Ranking nanobody variants against a RelE/ParE family toxin

The surface this nanobody covers on its target, a bacterial type II toxin-antitoxin system RelE/ParE family toxin, combines an exposed strand with a helical face where hydrophobic side chains lie among arginines. All structures and binding effects described here come from computation, not from experiment.

Target sequence: MPYEIVLTVEAIGDLRNLRADLRSKARSAIETYLRYEPMKVSKSRIKRLRGLLHPEYRLRVDELRVFYDIRENTVEVLAIVPKSEAEDWLEQNGEADEGSNSERSSE

Starting nanobody: EVQLVESGGGLVQPGRSLTLSCAASGFTFIDYSYGWYRQAPGKQRELVAAIDGGLKFYADSVKGRFTISRDNAKNSIYLQMNSLRPEDTALYYCAAVSRGRSEPDYWGQGTQVTVSS

Co-folded model of the target and the binder:
Amino acid sequence: MPYEIVLTVEAIGDLRNLRADLRSKARSAIETYLRYEPMKVSKSRIKRLRGLLHPEYRLRVDELRVFYDIRENTVEVLAIVPKSEAEDWLEQNGEADEGSNSERSSE
Amino acid sequence: EVQLVESGGGLVQPGRSLTLSCAASGFTFIDYSYGWYRQAPGKQRELVAAIDGGLKFYADSVKGRFTISRDNAKNSIYLQMNSLRPEDTALYYCAAVSRGRSEPDYWGQGTQVTVSS
Repeated sequence: MPYEIVLTVEAIGDLRNLRADLRSKARSAIETYLRYEPMKVSKSRIKRLRGLLHPEYRLRVDELRVFYDIRENTVEVLAIVPKSEAEDWLEQNGEADEGSNSERSSE
Repeated sequence: EVQLVESGGGLVQPGRSLTLSCAASGFTFIDYSYGWYRQAPGKQRELVAAIDGGLKFYADSVKGRFTISRDNAKNSIYLQMNSLRPEDTALYYCAAVSRGRSEPDYWGQGTQVTVSS
């Protein structure tokens, strides 16, 4: 079953502010990797962000990082940020899981 | 030319449902993203829901009650509004955002939704 993909107010703004070529790449990658298997961790694409309640996952799209959560059959995209801003974004917006000491870097 | 035409507004009782439609013409429908905005008297226009391909957005105030969808064959965008509340009373606009832009380029004329006992 395909997941529904929903963006937050921040994420839709992020997507709309991208240059047309980057927006097209982000949109295509989200569709390709998050529509059916958003939890399928890989070296080059999807990373589980251990130690965080939110965001749970990160999708890598060239120089972009897509942070998202999964609830039932819905992928909620929280932000689409440049790699250079990803750590700051996580520091400002991430919610740590108090019972974990896992790495939370988006690298 | 480029036109966005809304329909489906009306007067309904609280708790009822309405479906808004927006017919797009005069441009390549799949090259744009679309949004439903609303403006209540004395308030600023706010984004209610948006759709970009298969990617959707909902304002917090309507999550779980409203559903945006599109039909590429009919060049149309829909807003299913369930469990309507008096606070949903507003003029609802369809808008289109061209590739690479963050603000709508095109607006419809709007359709009134009034939720009242």

Residues are numbered sequentially along each chain, not by an antibody scheme. At the start, the nanobody's CDR2 supplies much of the interface: Lys56 pairs its backbone with the target strand, while Leu55 and Phe57 rest against nearby hydrophobic residues. Each candidate adds a mutation to the current lead, the best design so far.

The predicted affinity conferred by G53T, in CDR2, trails that of the starting design. Gly53 has no steady contact with the target, and threonine only grazes target Arg27. The loop may need glycine's flexibility here.

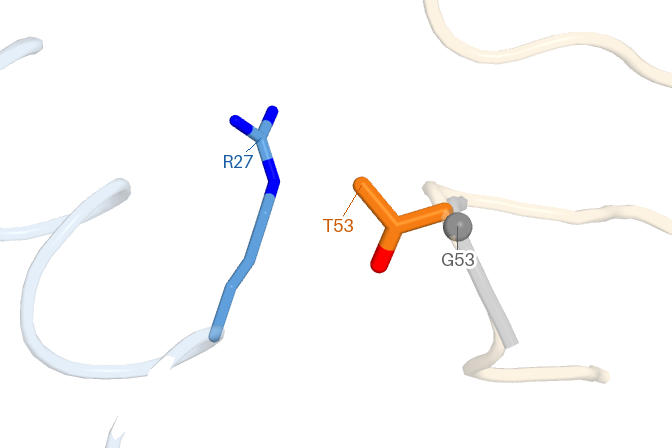
G53T beside target Arg27, with the old residue in gray, the new side chain in orange and target residues in blue. In every panel, a dashed line is a polar contact in that particular model; the discussion ignores those that don't recur across predictions.

For Y58E, also in CDR2, the computed consequence is a large loss of binding. Tyr58 only brushes target Glu4 and Val6, yet with glutamate the complex cannot be modelled reliably. Repulsion from target Glu4 is possible, but remains a guess.

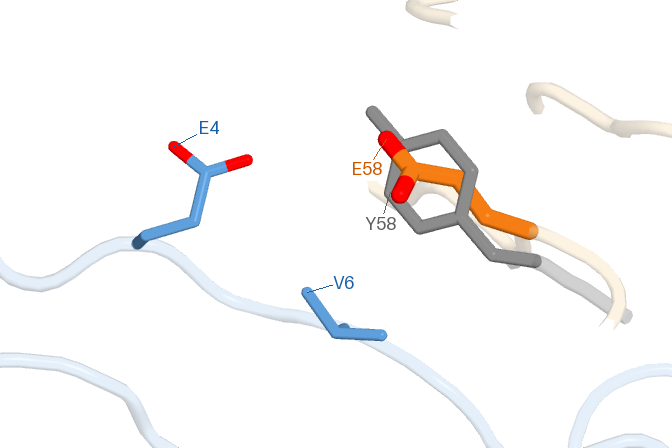
Y58E with target Glu4 and Val6.

S33D in CDR1 versus the current lead: the predicted advantage goes to the candidate. Ser33 lightly touches target Arg16, whereas aspartate forms a salt bridge with target Arg27. The nanobody's Asp52 leaves that arginine for target Arg16, so both positive charges now have partners, a likely source of the gain. S33D is carried forward.

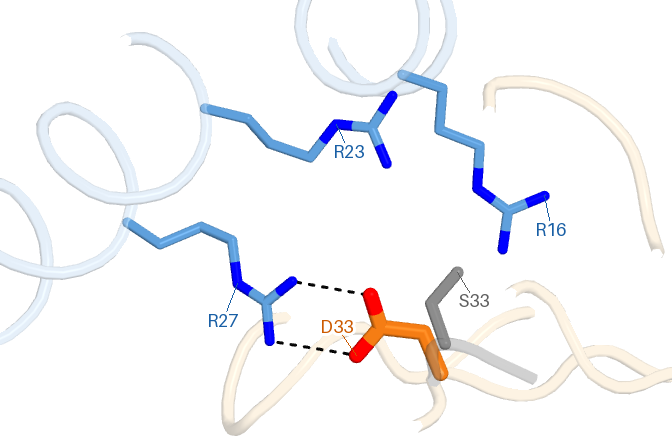
S33D with target Arg16, Arg23 and Arg27.

Think of G54W, in CDR2, as a large downgrade to predicted binding. Both residues make a backbone hydrogen bond to target Arg35, so the contacts do not explain it. A bulky side chain may strain a turn suited to glycine.

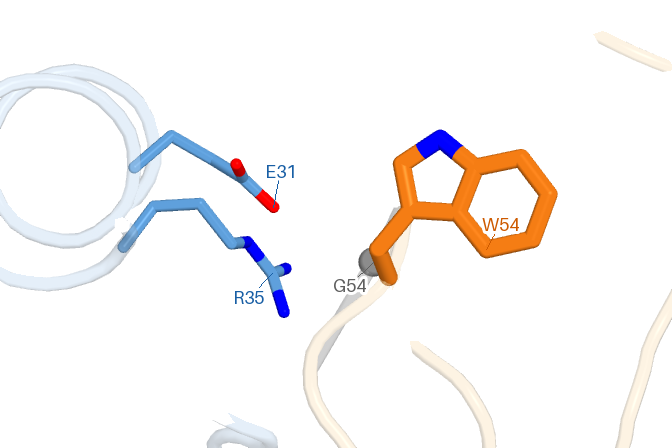
G54W with target Glu31 and Arg35.

Following Y58N, the modelled complex shows greatly impaired binding. Tyr58 skims target Glu4, Val6 and Leu7 in the current lead, and asparagine keeps only the last of these. Since neutral and acidic replacements both fare badly, the aromatic ring may matter, perhaps by supporting CDR2.

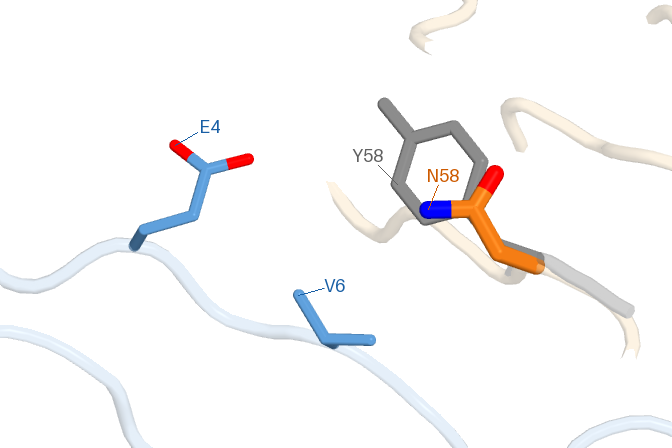
Y58N with target Glu4 and Val6.

Relative to the current lead, L55F makes the predicted interaction weaker. Leu55 nestles against target Ile5, Leu7 and Ile30. Phenylalanine keeps these contacts and adds target Arg27, which also regains its salt bridge with the nanobody's Asp52. Despite those additions, the ring probably fits this patch less comfortably.

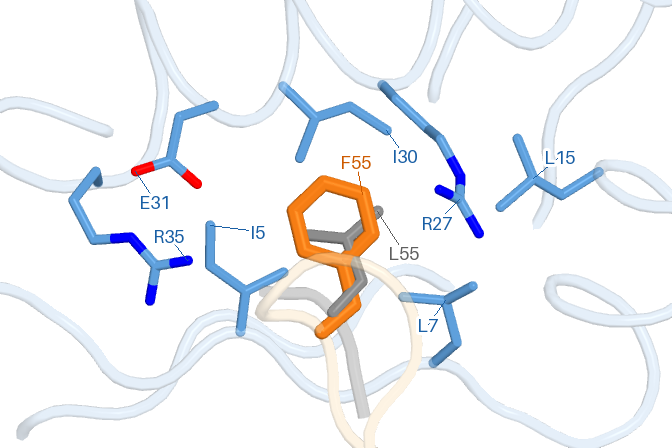
L55F with target Ile5, Leu7, Arg27 and Ile30.

The computed affinity with S98T, in CDR3, roughly equals that of the current lead. Serine's faint contact with target Arg23 disappears, and threonine finds no steady partner, suggesting that the contact contributes little. Ser98 stays.

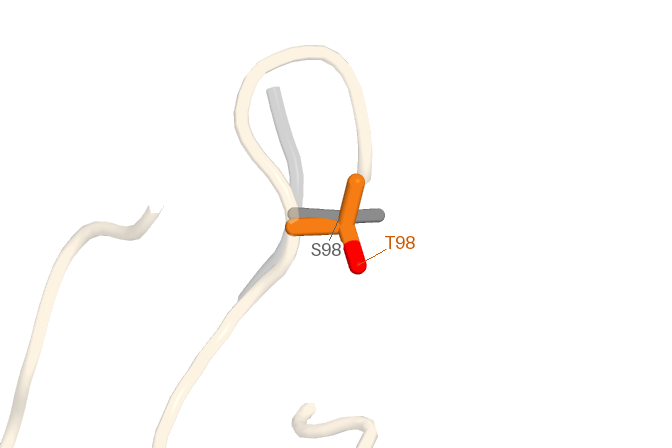
S98T, with no target residue near enough to be drawn.

For G100D, in CDR3, the predicted result is a gain in binding. Gly100 grazes target Ala20 and Arg23, while aspartate makes no persistent contact, so direct contacts offer no explanation. Longer-range attraction to the arginine-rich face is plausible. G100D joins S33D in the current lead.

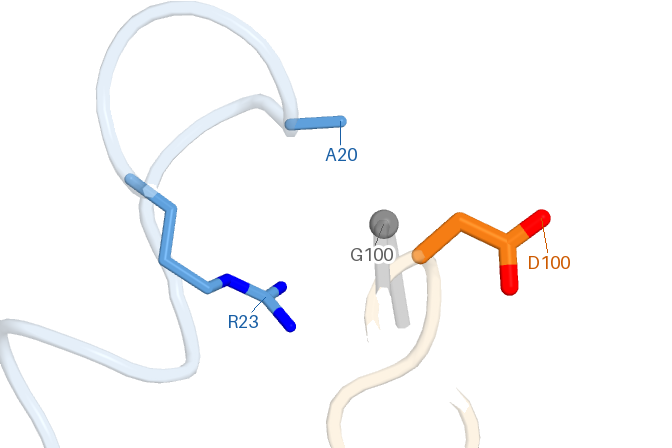
G100D with target Ala20 and Arg23.

L55V versus the current lead: predicted binding favors the lead by a wide margin. The shorter valine retains target Ile5 and Leu7 but loses Ile30, probably leaving the patch underfilled. A hydrogen bond gained between framework Tyr37 and target Arg16 does not compensate.

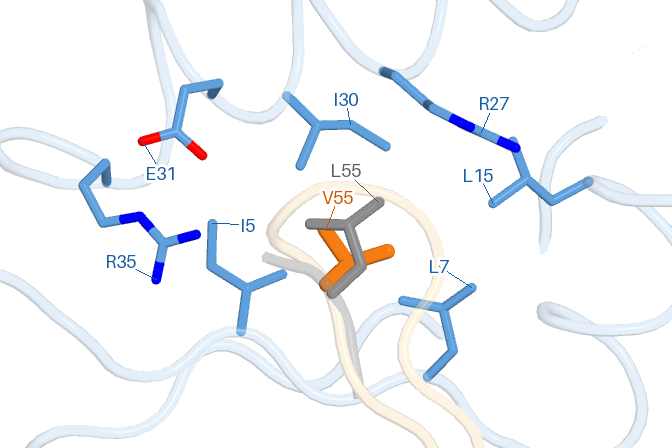
L55V with target Ile5, Leu7 and Ile30 and their neighbors.

L55Q amounts to a large downgrade in expected binding. Glutamine lies against target Ile5 and Ile30 and hydrogen-bonds to the backbone of target Arg27, but gives up leucine's contact with target Leu7. Placing a polar amide among hydrophobic groups may cost more than that bond repays.

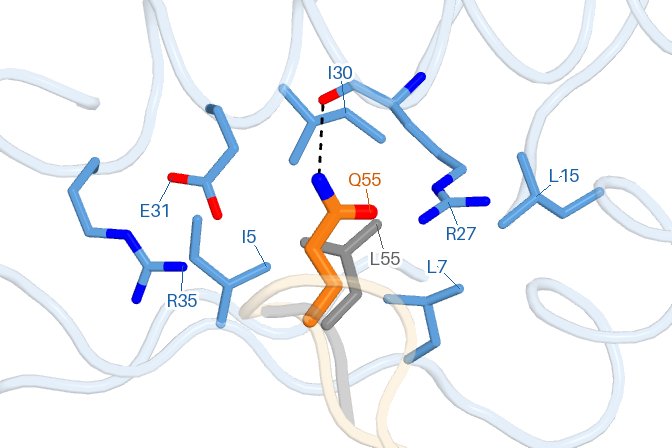
L55Q with target Ile5, Leu7, Arg27 and Ile30.

Following R99K in CDR3, predicted binding is essentially unchanged. Lysine keeps the backbone hydrogen bond to target Arg23 and still puts a positive charge near target Arg27, though it loses arginine's packing against that residue. The current lead retains Arg99.

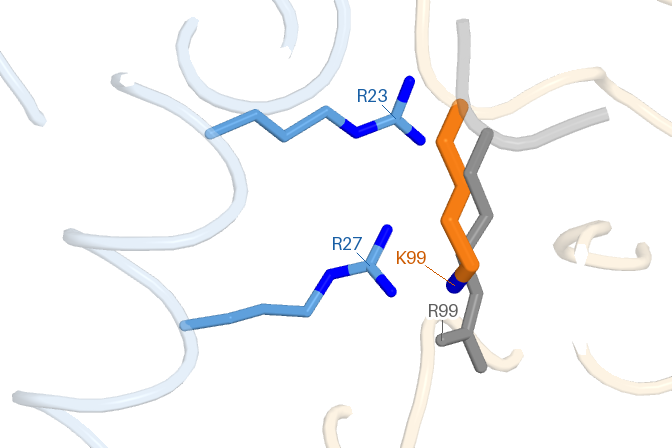
R99K with target Arg23 and Arg27.

Relative to the current lead, D52L in CDR2 makes the modelled interaction stronger. The salt bridge to target Arg16 gives way to light contacts with target Ile12, Leu15 and Arg27. Elsewhere in the nanobody, Leu55 loses its packing against target Leu7, and Arg101 its backbone hydrogen bond to target Arg23. The contacts alone hardly explain a gain, but leucine may be cheaper to bury than aspartate in these partly hydrophobic surroundings. D52L is carried forward.

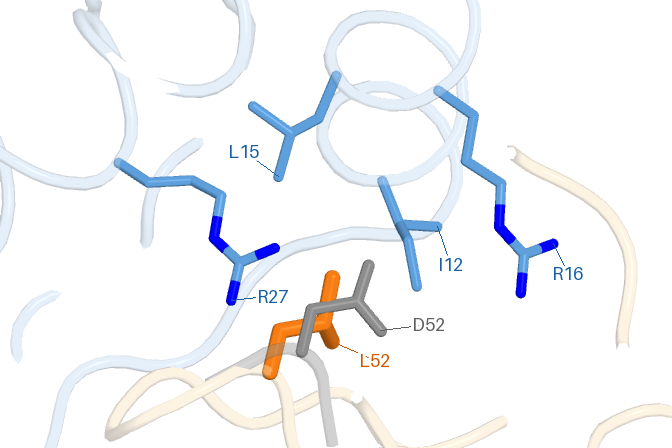
D52L with target Ile12, Leu15, Arg16 and Arg27.

The predicted affinity conferred by L52F falls short of the current lead's. Where leucine touches lightly, phenylalanine presses against target Ile12, Leu15 and Arg27, and reaches Leu7 too. The nanobody's Leu55 gains packing against target Leu7 and Arg27, and its Tyr58 against target Val6. More contact need not mean a better fit, and the ring may crowd the site.

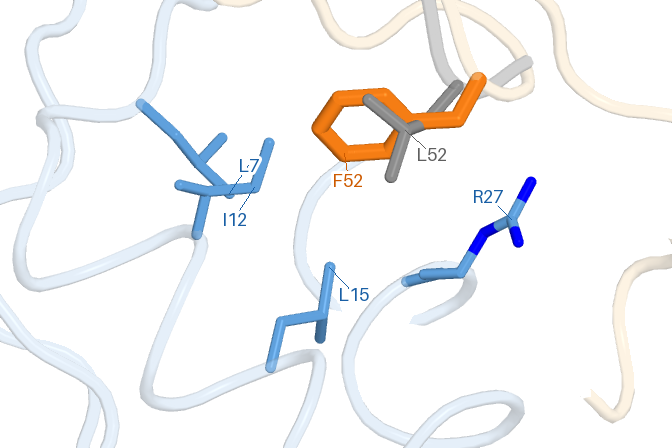
L52F with target Leu7, Ile12, Leu15 and Arg27.

For R101S, in CDR3, the computed consequence is no appreciable difference in binding. Both residues merely brush target Arg23, and the nanobody's Lys56 gains packing against target Glu4. The long side chain seems dispensable, but the current lead stays as it is.

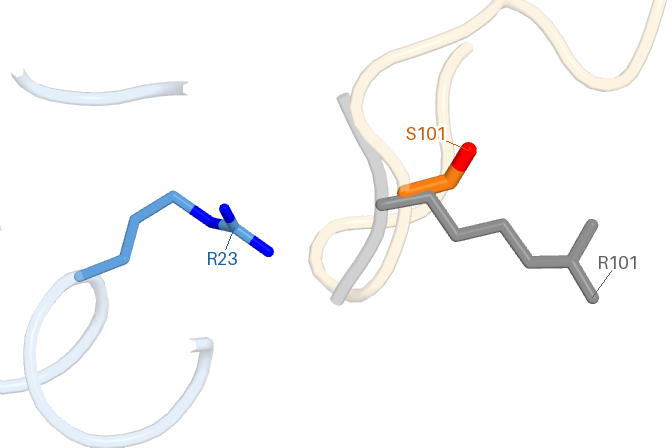
R101S with target Arg23.

R99N versus the current lead is about a tie in predicted binding. Asparagine keeps the backbone hydrogen bond to target Arg23 while shedding both the packing against target Arg27 and the like charge beside it. Together with R99K, this suggests that the backbone matters more here than the side chain. Arg99 is retained.

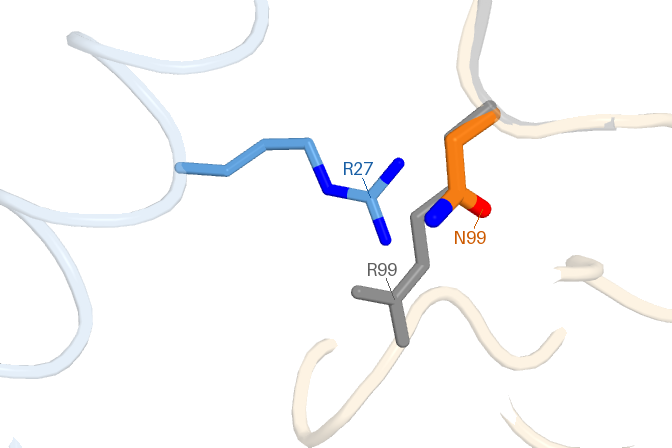
R99N with target Arg27.

Think of L55W as a large downgrade to modelled binding. Leu55 now rests against target Ile5 and Ile30; tryptophan adds target Leu7 and Arg27 and a hydrogen bond to target Glu31. As with phenylalanine, the extra bulk probably spoils the fit.

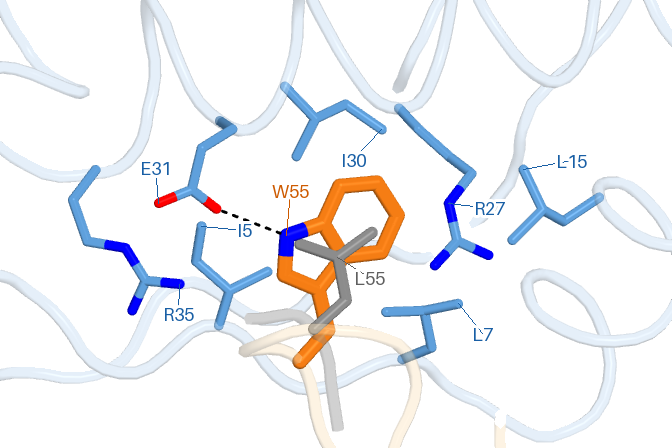
L55W with target Ile5, Leu7, Arg27, Ile30 and Glu31.

The best design overall carries S33D, D52L and G100D. Its predicted binding is far better than that of the start, and its interface is modelled with confidence.

Final nanobody: EVQLVESGGGLVQPGRSLTLSCAASGFTFIDYDYGWYRQAPGKQRELVAAILGGLKFYADSVKGRFTISRDNAKNSIYLQMNSLRPEDTALYYCAAVSRDRSEPDYWGQGTQVTVSS

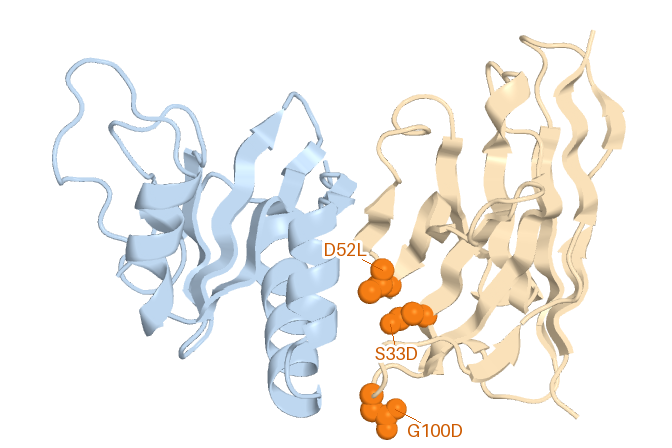
The whole final complex, with the target in pale blue, the nanobody in pale orange and the side chains changed by S33D, D52L and G100D as orange spheres.

The predictions favor a binder anchored through CDR2. Its Lys56 makes backbone hydrogen bonds with target Ile5 and Leu7 and a salt bridge with target Glu4, while its Phe57 covers target Thr8, Val9 and Ile12. Framework Lys63 pairs with target Glu76, and CDR3 Ser102 lies against target Arg16, although none of these four nanobody positions is varied here. Among the residues tried, leucine is preferred at binder positions 52 and 55, glycine at 53 and 54, and tyrosine at 58.

Toward the target's arginines, the predictions favor well-placed acidic residues: the binder's Asp33 pairs with target Arg27, and its Asp100 makes a backbone hydrogen bond to target Arg23 in the final model. Binder positions 98, 99 and 101 tolerate the changes tried. The changes to avoid are aromatic bulk at 52 or 55, a shorter or polar side chain at 55, larger residues in place of the glycines at 53 and 54, and loss of the ring at 58.